Mutating a nanobody against a Spirochaetaceae flavodoxin domain-containing protein

The target was a flavodoxin domain-containing protein from Spirochaetaceae, possibly a single domain of it: MRVAVVFFAGAKRNKVRDLAQGVADSLERQGHAVTLIDGDQSRNTKLTVYDYLVLGTSVTSPFRGRIDSRIGEFLSQAGNLLGKKSFAFVVNAPFGAQRGLSRLMDFMEREGLFLRFSEILRSREEADQVVRRLKIDR

The starting binder was a nanobody (VHH): QVQLQESGGGLVQAGGSLRLSCAASGSISSFFIMTWYRQAPGKQREWVATMVGSGKLYYASSVEGRFTLSRDNAKNTVYLQMNSLKPEDTAVYYCNLGRHGRDYWGQGTQVTVSS

Backbone model:
């Protein structure tokens, strides 16, 4: 499949990008054609050509689990996403990761994405183990 | 527990119009996916139209230009305006409201278009 892995790094840029790269590498090992996209630096990117979308970010607020609201704007400008299969992840955080994941899923579903999977990820090794289990082409 | 009730179906001649309503017992603003499906006798259920939480509207090619989705949050109701009806639009129409894999279905309303 053609897969886009889009990350929104913010203040934890290295960690979010590293996990997004780990997800992308694992999907490539399964034989998918993967494009890694920095959502913070990619304006007017169209995602309609991809068969599957992965979105990843980190919380910007440790207590409330806030995430970058620009994710919603990015998706709103990305073309017709209705029913496109997707996977959401958030970098692990002590207090707000689950709320952050729920907020990311809200942005994705508000644009019509079909959420197949959601995860909180801690390391590249965990990302690889999770991606191998998820079998996104099924 | 949200309950949905469709209304507005009936018998209409080809070229006519109907407006279907899907009234919810709770707030529809909490749902991100609002979909109409239809099922004709002996056929699989067919997607008709979807409104997503951002307000974008999507239609099956067989109804685009003839059908219009809308909603009224104050009345907790989703509408499907159906114009230029054809005999092939004859079906039971179902409303579906959903969020994060949880969804709710109405009982359906019959639309019959005579030639």
């Amino acid at each position: 499949m053609r897969v886009a892995v889009v990350f929104f790094a913010g203040a934890k840029r290295n960690k979010v990008r590293d996990l997004a790269q780990g997800v992308a590498d694992s999907l490539e090992r399964q034989g998918h054609a993967v494009t890694l996209i920095d959502g913070d630096q990619s304006r007017n990117t169209k995602l309609t050509v991809y068969d599957y979308l992965v979105l990843g970010t980190s919380v910007t607020s440790p207590f409330r689990g806030r995430i970058d609201s620009r994710i919603g704007e990015f998706l709103s400008q990305a073309g017709n996403l209705l029913g496109k299969k997707s996977f959401a992840f958030v970098v692990n955080a002590p207090f707000g990761a689950q709320r952050g994941l729920s907020r990311l899923m809200d942005f994705m579903e508000r644009e019509g994405l079909f959420l197949r999977f959601s995860e909180i990820l801690r390391s590249r090794e965990e990302a690889d183990q999770v991606v191998r289990r998820l079998k996104i082409d099924r | 527990q949200v309950q949905l009730q469709e209304s507005g179906g009936g018998l209409v001649q080809a070229g006519g119009s109907l407006r279907l309503s899907c009234a919810a017992s709770g707030s529809i603003s909490s749902f991100f996916i609002m979909t109409w499906y239809r099922q004709a006798p002996g056929k699989q259920r067919e997607w008709v139209a979807t409104m997503v939480g951002s307000g974008k509207l999507y239609y099956a090619s067989s109804v685009e230009g003839r059908f219009t989705l809308s909603r009224d949050n104050a009345k907790n109701t989703v509408y499907l305006q159906m114009n230029s009806l054809k005999p092939e639009d004859t079906a039971v129409y179902y409303c579906n409201l959903g969020r994060h894999g949880r969804d709710y279905w109405g009982q359906g309303t019959q639309v019959t278009v005579s030639s």

The site on the target included a helical stretch bearing Ser102, Met105 and the charged residues Asp106, Glu109, Arg110 and Glu111. From there the chain ran through a loop with Gly112, Leu115 and Arg116 into a strand with Phe117 and Ser118. Helical Ser76 and the loop residues Asn80 and Leu82 completed the surface.

Every structure and every effect on binding described here was computed, not measured. Numbering is sequential along each chain and follows no antibody scheme. Each trial was made on the best design so far, called the template. The first template was the starting nanobody, which could not be placed reliably on the target.

1. Phe32Tyr, in CDR1, left predicted affinity about the same. The mutation added a hydroxyl to the aromatic ring, but neither version had a dependable pose from which to read contacts. The template kept Phe32.

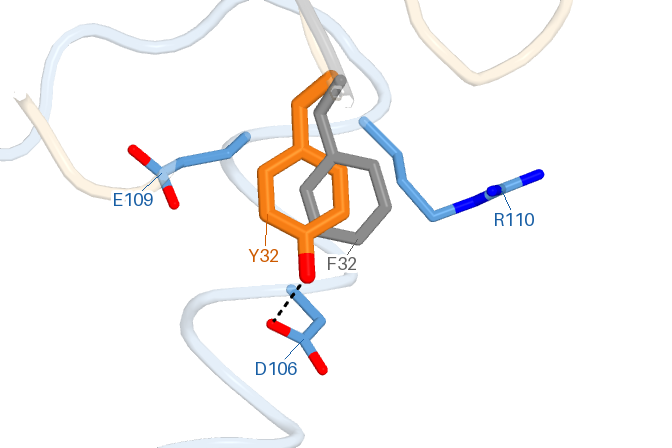
Phe32Tyr, with the old side chain in gray, the new one in orange, and target residues Asp106, Glu109 and Arg110 in blue. These views use one predicted model apiece and draw its polar contacts as dashes; the text counts only contacts that most of the models share.

2. Lys56Ser, in CDR2, came out behind in the prediction. A long, positively charged side chain became a short, neutral one. With the binder's placement still uncertain, no particular contact could be blamed, and Lys56 stayed.

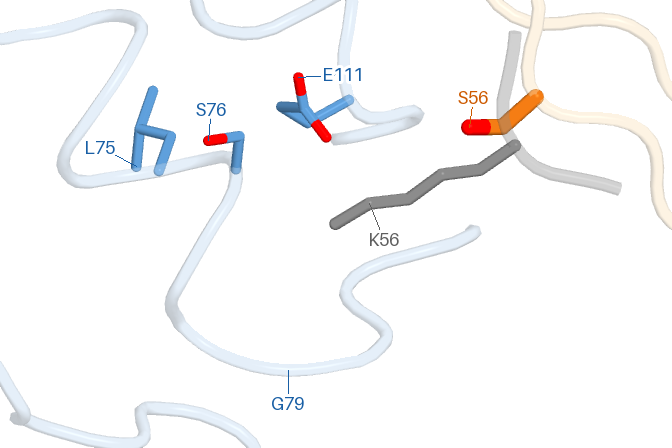
Lys56Ser, shown with target residues Leu75, Ser76, Gly79 and Glu111.

3. With Thr50Leu, also in CDR2, the modelled interaction got weaker. Leucine removed a hydroxyl and added hydrophobic bulk, but there was no trustworthy complex to explain the loss. Thr50 was retained.

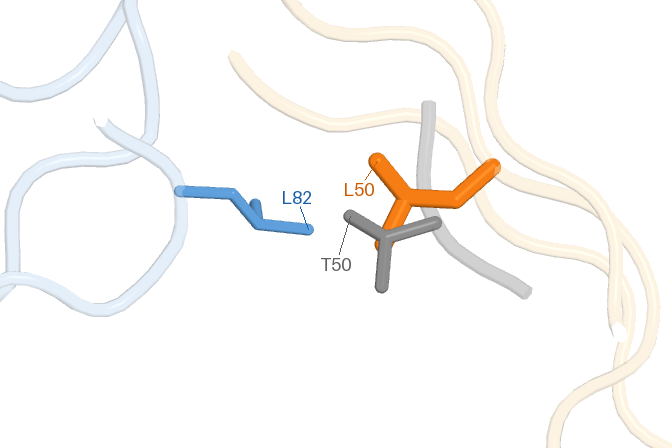
Thr50Leu, shown with the target's Leu82.

4. Ser54Gly lowered predicted affinity. Glycine took away a small polar side chain and may have made CDR2 more flexible, although the pose remained too uncertain to say whether that mattered. The starting design was still the template.

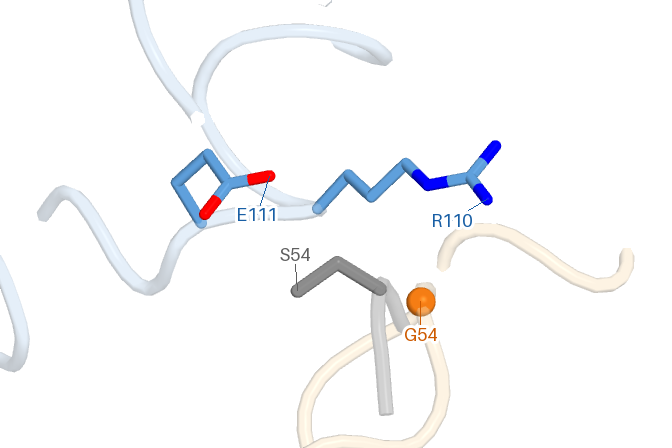
Ser54Gly, with Arg110 and Glu111 of the target.

5. Gly101Phe, in CDR3, came out far ahead in the prediction. The binder now took up a well-defined pose, with the new ring lying against target residues Met105, Leu115, Arg116, Phe117 and Ser118. Glycine had no side chain to offer this largely hydrophobic patch, so burying an aromatic ring there probably supplied an anchor. This variant became the template.

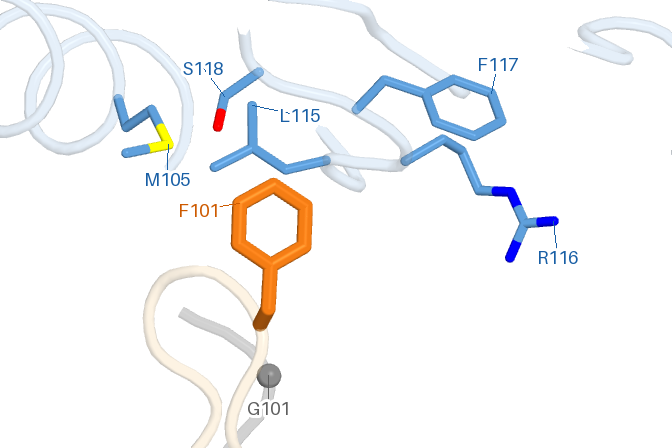
Gly101Phe, with target residues Met105, Leu115, Arg116, Phe117 and Ser118.

6. Phe32Gln made the modelled interaction much stronger. Phe32 had made no consistent contact with the target, whereas glutamine rested against its Glu109 and Arg110. A flexible, polar side chain plausibly suited that charged surface better than a ring. The gain came even though binder Phe31 lost its packing against target Asp106 and Arg110, and binder Gly53 lost its main-chain hydrogen bond to the Arg110 backbone. Gln32 was carried forward alongside Phe101.

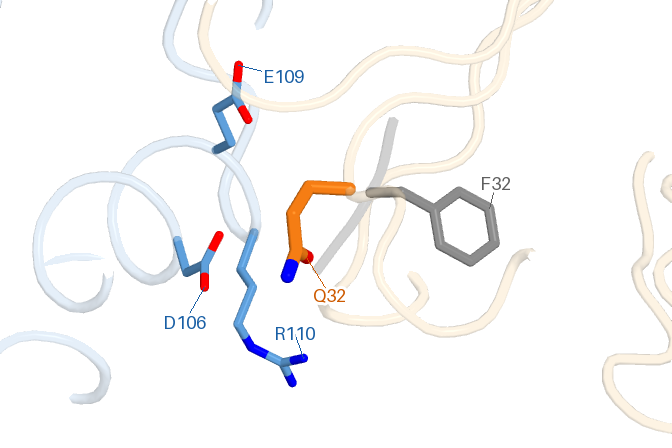
Phe32Gln, with the target's Asp106, Glu109 and Arg110.

7. After His100Met, in CDR3, predicted affinity was far lower. Histidine had packed against target Ser102 and Met105 and hydrogen-bonded to Asp106 and the Ser102 backbone. Methionine kept the main-chain hydrogen bond to target Glu109 but lay against Glu109, Phe114 and Leu115 instead. Contacts shifted in CDR2 as well, and binder Ile33 came away from target Glu109 and Gly112. The histidine ring's polar bonds, which methionine cannot reproduce, probably helped hold the binder in register. His100 stayed.

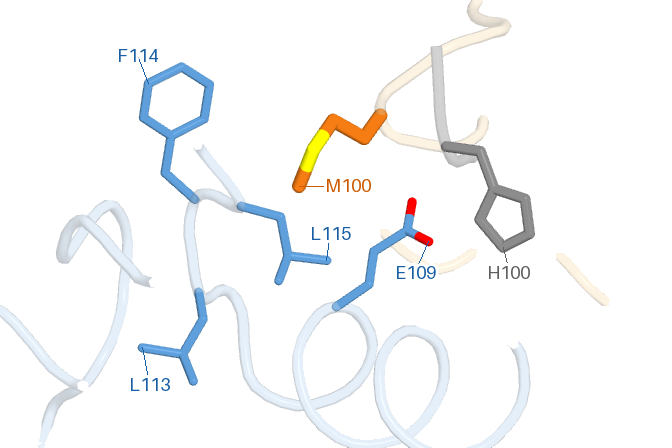
His100Met, with the old binder overlaid on the new pose and target residues Glu109, Leu113, Phe114 and Leu115 drawn.

8. Ile33Val + Ser54Asp, spanning CDR1 and CDR2, was expected to be a much weaker binder. Isoleucine had touched target Glu109 and Gly112, and the shorter valine reached only Glu109. Ser54 had hydrogen-bonded to the target's Arg110 backbone through its main chain and its hydroxyl, while aspartate made no lasting contact. Binder Gln32 and Gly53 also lost contacts with Arg110, as did Val52 with target Glu111. The grip on the helix appeared to loosen, but the cost could not be divided between the mutations. Neither was kept.

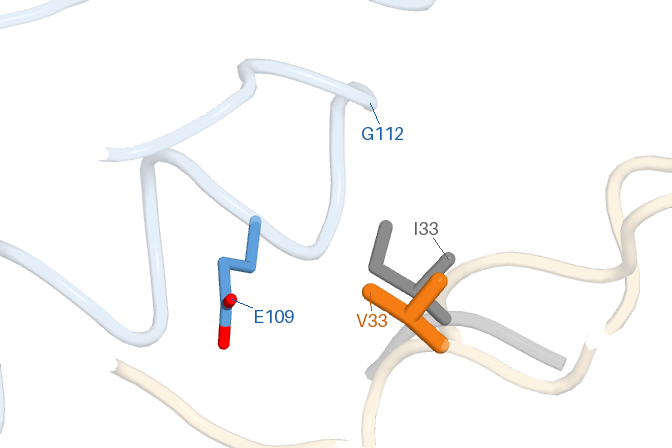
Ile33Val, with target residues Glu109 and Gly112.

9. Ile33Tyr + Tyr58Gln came out far behind in the prediction. Tyrosine at 33 kept the contact with target Glu109 but lost Gly112. In CDR2, Tyr58 had lain against target Asn80 and Leu82, and glutamine held only Leu82. Binder Val52 gained contact with that leucine while Thr50 lost it. Either a poorly fitting ring at 33 or the missing ring at 58 could have been responsible, and the template was unchanged.

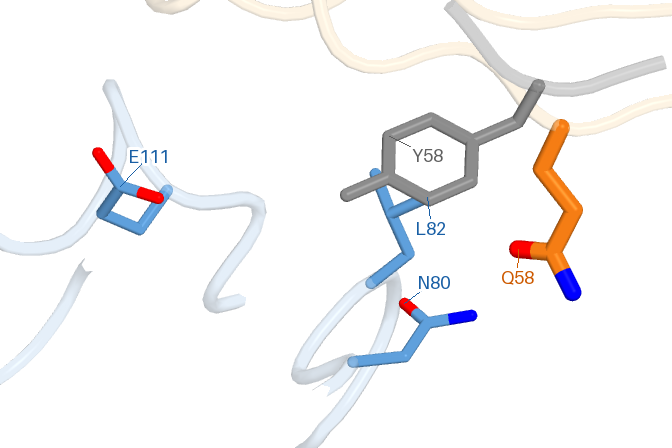
Tyr58Gln, with the target's Asn80, Leu82 and Glu111.

10. Tyr58His came out about level with the template in the prediction. Histidine also gave up target Asn80 and kept Leu82, which now met the binder's framework residue Trp47 too. The Asn80 contact therefore looked dispensable, at least with a ring still at 58, and its loss alone was unlikely to explain trial 9. The template kept Tyr58.

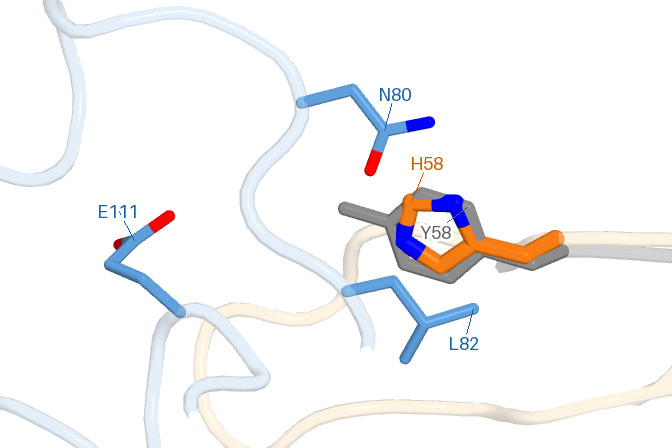
Tyr58His, with target residues Asn80, Leu82 and Glu111.

11. With Gln32Asp + Gly53Glu, the modelled interaction got much weaker. Gln32 had rested on target Glu109 and Arg110, and the Gly53 backbone in CDR2 had hydrogen-bonded to Arg110, but the variant could no longer be placed with confidence. The new carboxylates may have been repelled by the target's Asp106, Glu109 and Glu111, or position 53 may have had no room for a side chain. Both mutations were dropped.

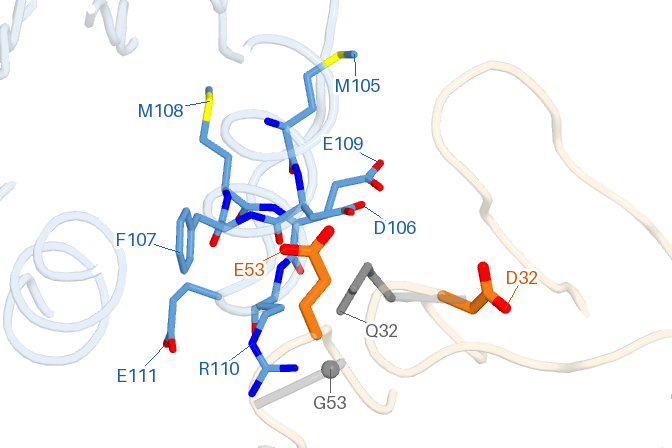
Gln32Asp + Gly53Glu, overlaid on the earlier design's pose, with target residues Met105 through Glu111.

12. Predicted affinity was far lower for Ile33Thr + Val52Ile. The smaller, more polar threonine lost isoleucine's packing against target Glu109 and Gly112. In CDR2, Val52 had touched target Arg110, Glu111 and Gly112, and the larger isoleucine no longer met Arg110. Binder Thr50 also left target Leu82, and Lys56 lost its hydrogen bond to the target's Ser76 backbone. This region seemed sensitive to small changes in shape, although neither mutation was tested alone. The template stood.

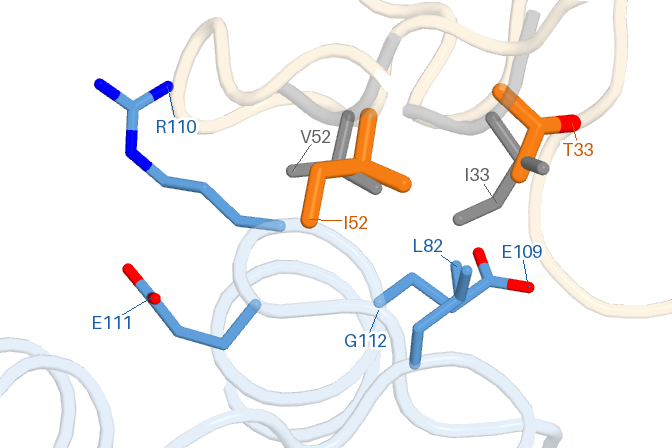
Ile33Thr + Val52Ile, with target residues Leu82, Glu109, Arg110, Glu111 and Gly112.

13. Ile33Arg + Phe101Trp was expected to be a stronger binder. Arginine replaced isoleucine's packing against target Glu109 and Gly112 with a salt bridge to Glu109. Tryptophan covered much the same target patch as phenylalanine, keeping Met105, Leu115, Arg116 and Phe117 but not Ser118, and binder Trp47 gained contact with target Leu82. The charge pairing, the larger ring or both could have helped. The pair went into the template together.

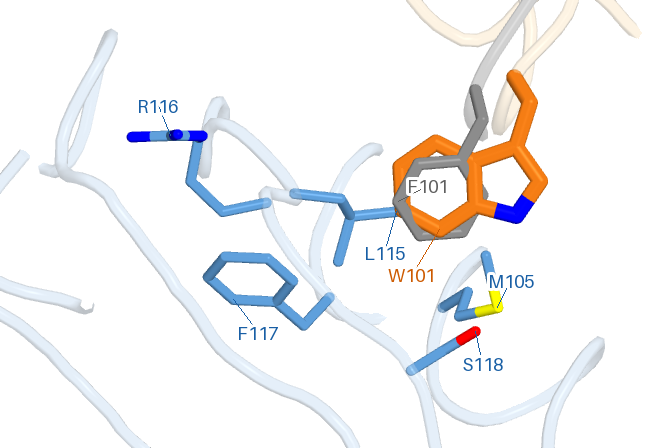
Phe101Trp, with the target's Met105, Leu115, Arg116, Phe117 and Ser118.

14. Lys56Leu made the modelled interaction much weaker. Lysine had formed a salt bridge with target Glu111 and a hydrogen bond to the Ser76 backbone, whereas leucine only grazed Glu111. Both bonds call for a polar, charged tip that leucine lacks, which probably explained the loss. Lys56 was retained.

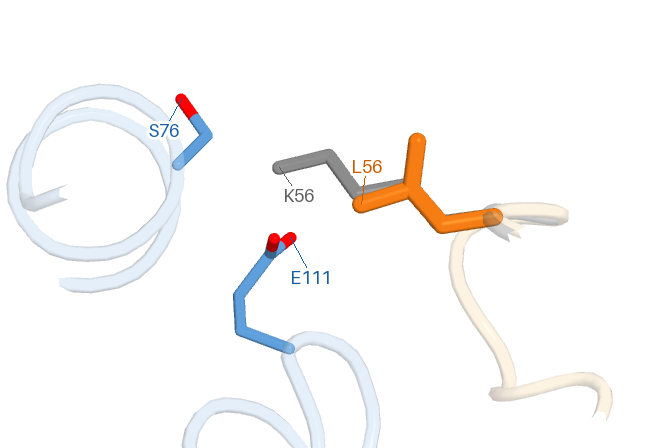
Lys56Leu, with target residues Ser76 and Glu111.

15. Thr50Tyr came out behind in the prediction. Tyrosine still lay against target Leu82, but binder Trp47 lost its contact there, and Arg99 in CDR3 lost its hydrogen bond to target Ser102. The bulky ring may have nudged the binder out of position. A preference for a small residue would also fit the leucine result in trial 3. Thr50 stayed.

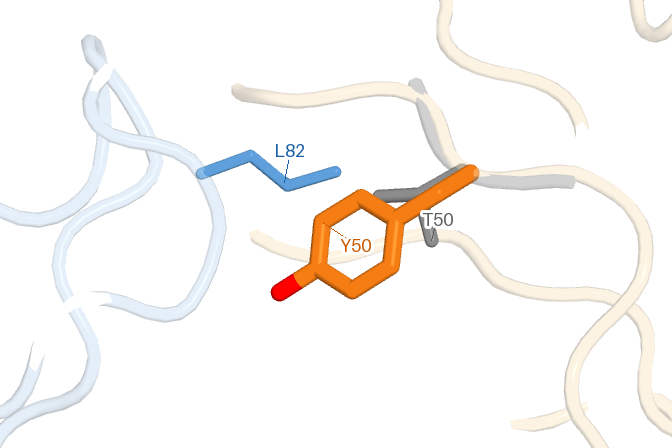
Thr50Tyr, with Leu82 of the target.

16. With Arg33Leu, predicted affinity was far lower. The salt bridge to target Glu109 disappeared, and leucine only brushed Glu109 and Gly112. Binder Trp101 gained a hydrogen bond to the target's Leu115 backbone but lost its packing against Arg116. Since tryptophan was present in both designs, this suggested that Arg33 mattered in its own right, though it did not show how the gain in trial 13 had been shared. The template kept Arg33.

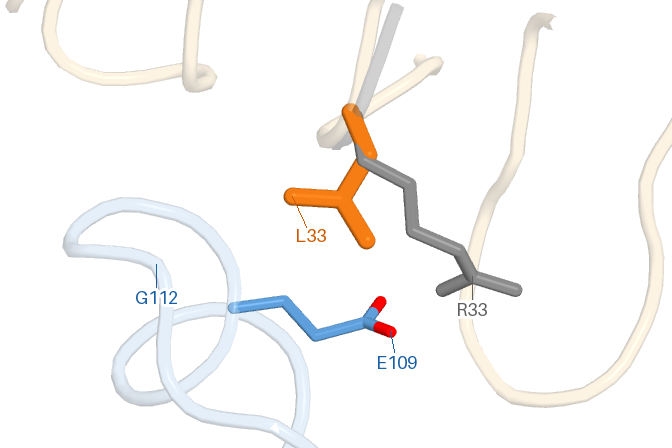
Arg33Leu, with the target's Glu109 and Gly112.

17. Lys56Asp was expected to be a much weaker binder. Where lysine had bonded to target Ser76 and Glu111, the variant had no reliable pose at all. Reversing the charge probably turned attraction to Glu111 into repulsion. Serine, leucine and aspartate had now all fared worse here, consistent with a need for both reach and positive charge. Lys56 remained.

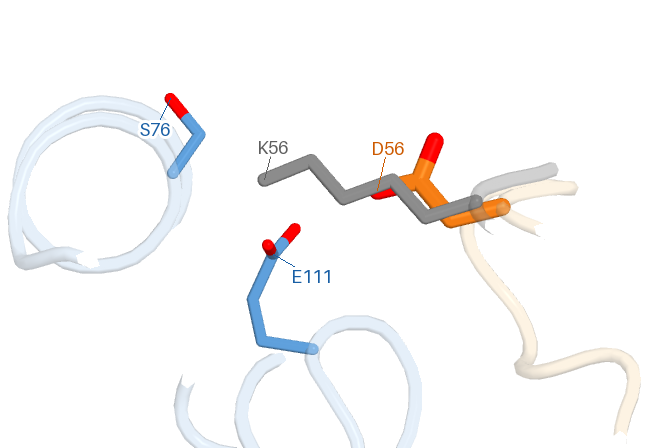
Lys56Asp, with Ser76 and Glu111 of the target.

18. Ser54Asp + Arg99Lys came out far behind in the prediction. Aspartate lost serine's hydrogen bonds to the target's Arg110 backbone and made only glancing contact. Lysine at 99 preserved the salt bridge to target Asp106 but not arginine's hydrogen bond to Ser102. Binder Gln32 and Gly53 lost contacts with Arg110, and Lys56 lost its bond to target Ser76. The similar disruption around Arg110 in trial 8 cast suspicion on Ser54Asp, although it was never tried alone. Neither mutation was kept.

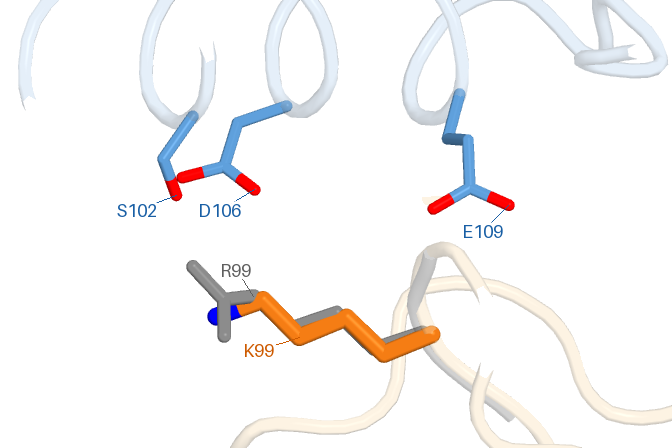
Arg99Lys, with target residues Ser102, Asp106 and Glu109.

The best design was that of trial 13, which carried Phe32Gln + Ile33Arg + Gly101Trp relative to the starting nanobody. Its predicted affinity was far higher than at the start, and its interface was modelled with confidence.

Its sequence was: QVQLQESGGGLVQAGGSLRLSCAASGSISSFQRMTWYRQAPGKQREWVATMVGSGKLYYASSVEGRFTLSRDNAKNTVYLQMNSLKPEDTAVYYCNLGRHWRDYWGQGTQVTVSS

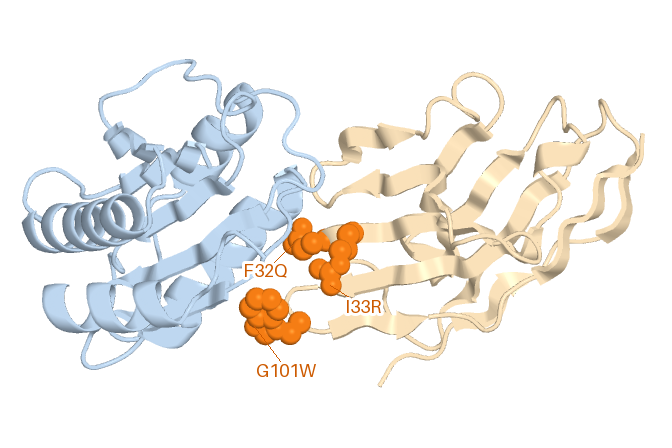
The whole final complex, with the target in pale blue, the binder in pale orange and the side chains that differ from the start as orange spheres.

Against this target, the predictions favored an aromatic anchor supported by polar and positively charged residues along the helix. Binder position 101 supplied the anchor, with phenylalanine or tryptophan on the target's Met105, Leu115, Arg116 and Phe117. Beside it, His100 hydrogen-bonded to target Ser102 and Asp106. The helix's acidic residues were met by long, basic binder side chains: Glu109 by Arg33, Glu111 by Lys56 and Asp106 by Arg99. Single mutations supported the first two pairings, while the third rested on the modelled contacts alone.

Around the target's Arg110, the predictions favored glutamine over phenylalanine at binder position 32, together with the compact Val52, Gly53 and Ser54 of CDR2, though most of the evidence for those three came from paired mutations. At the target's Leu82, they favored the small Thr50 and accepted either tyrosine or histidine at 58. They argued against bulk at 50, methionine at 100, and removing the positive charge at 33 or 56. They also discouraged acidic residues facing the helix, since every variant that put one at 32, 53, 54 or 56 was expected to be a much weaker binder.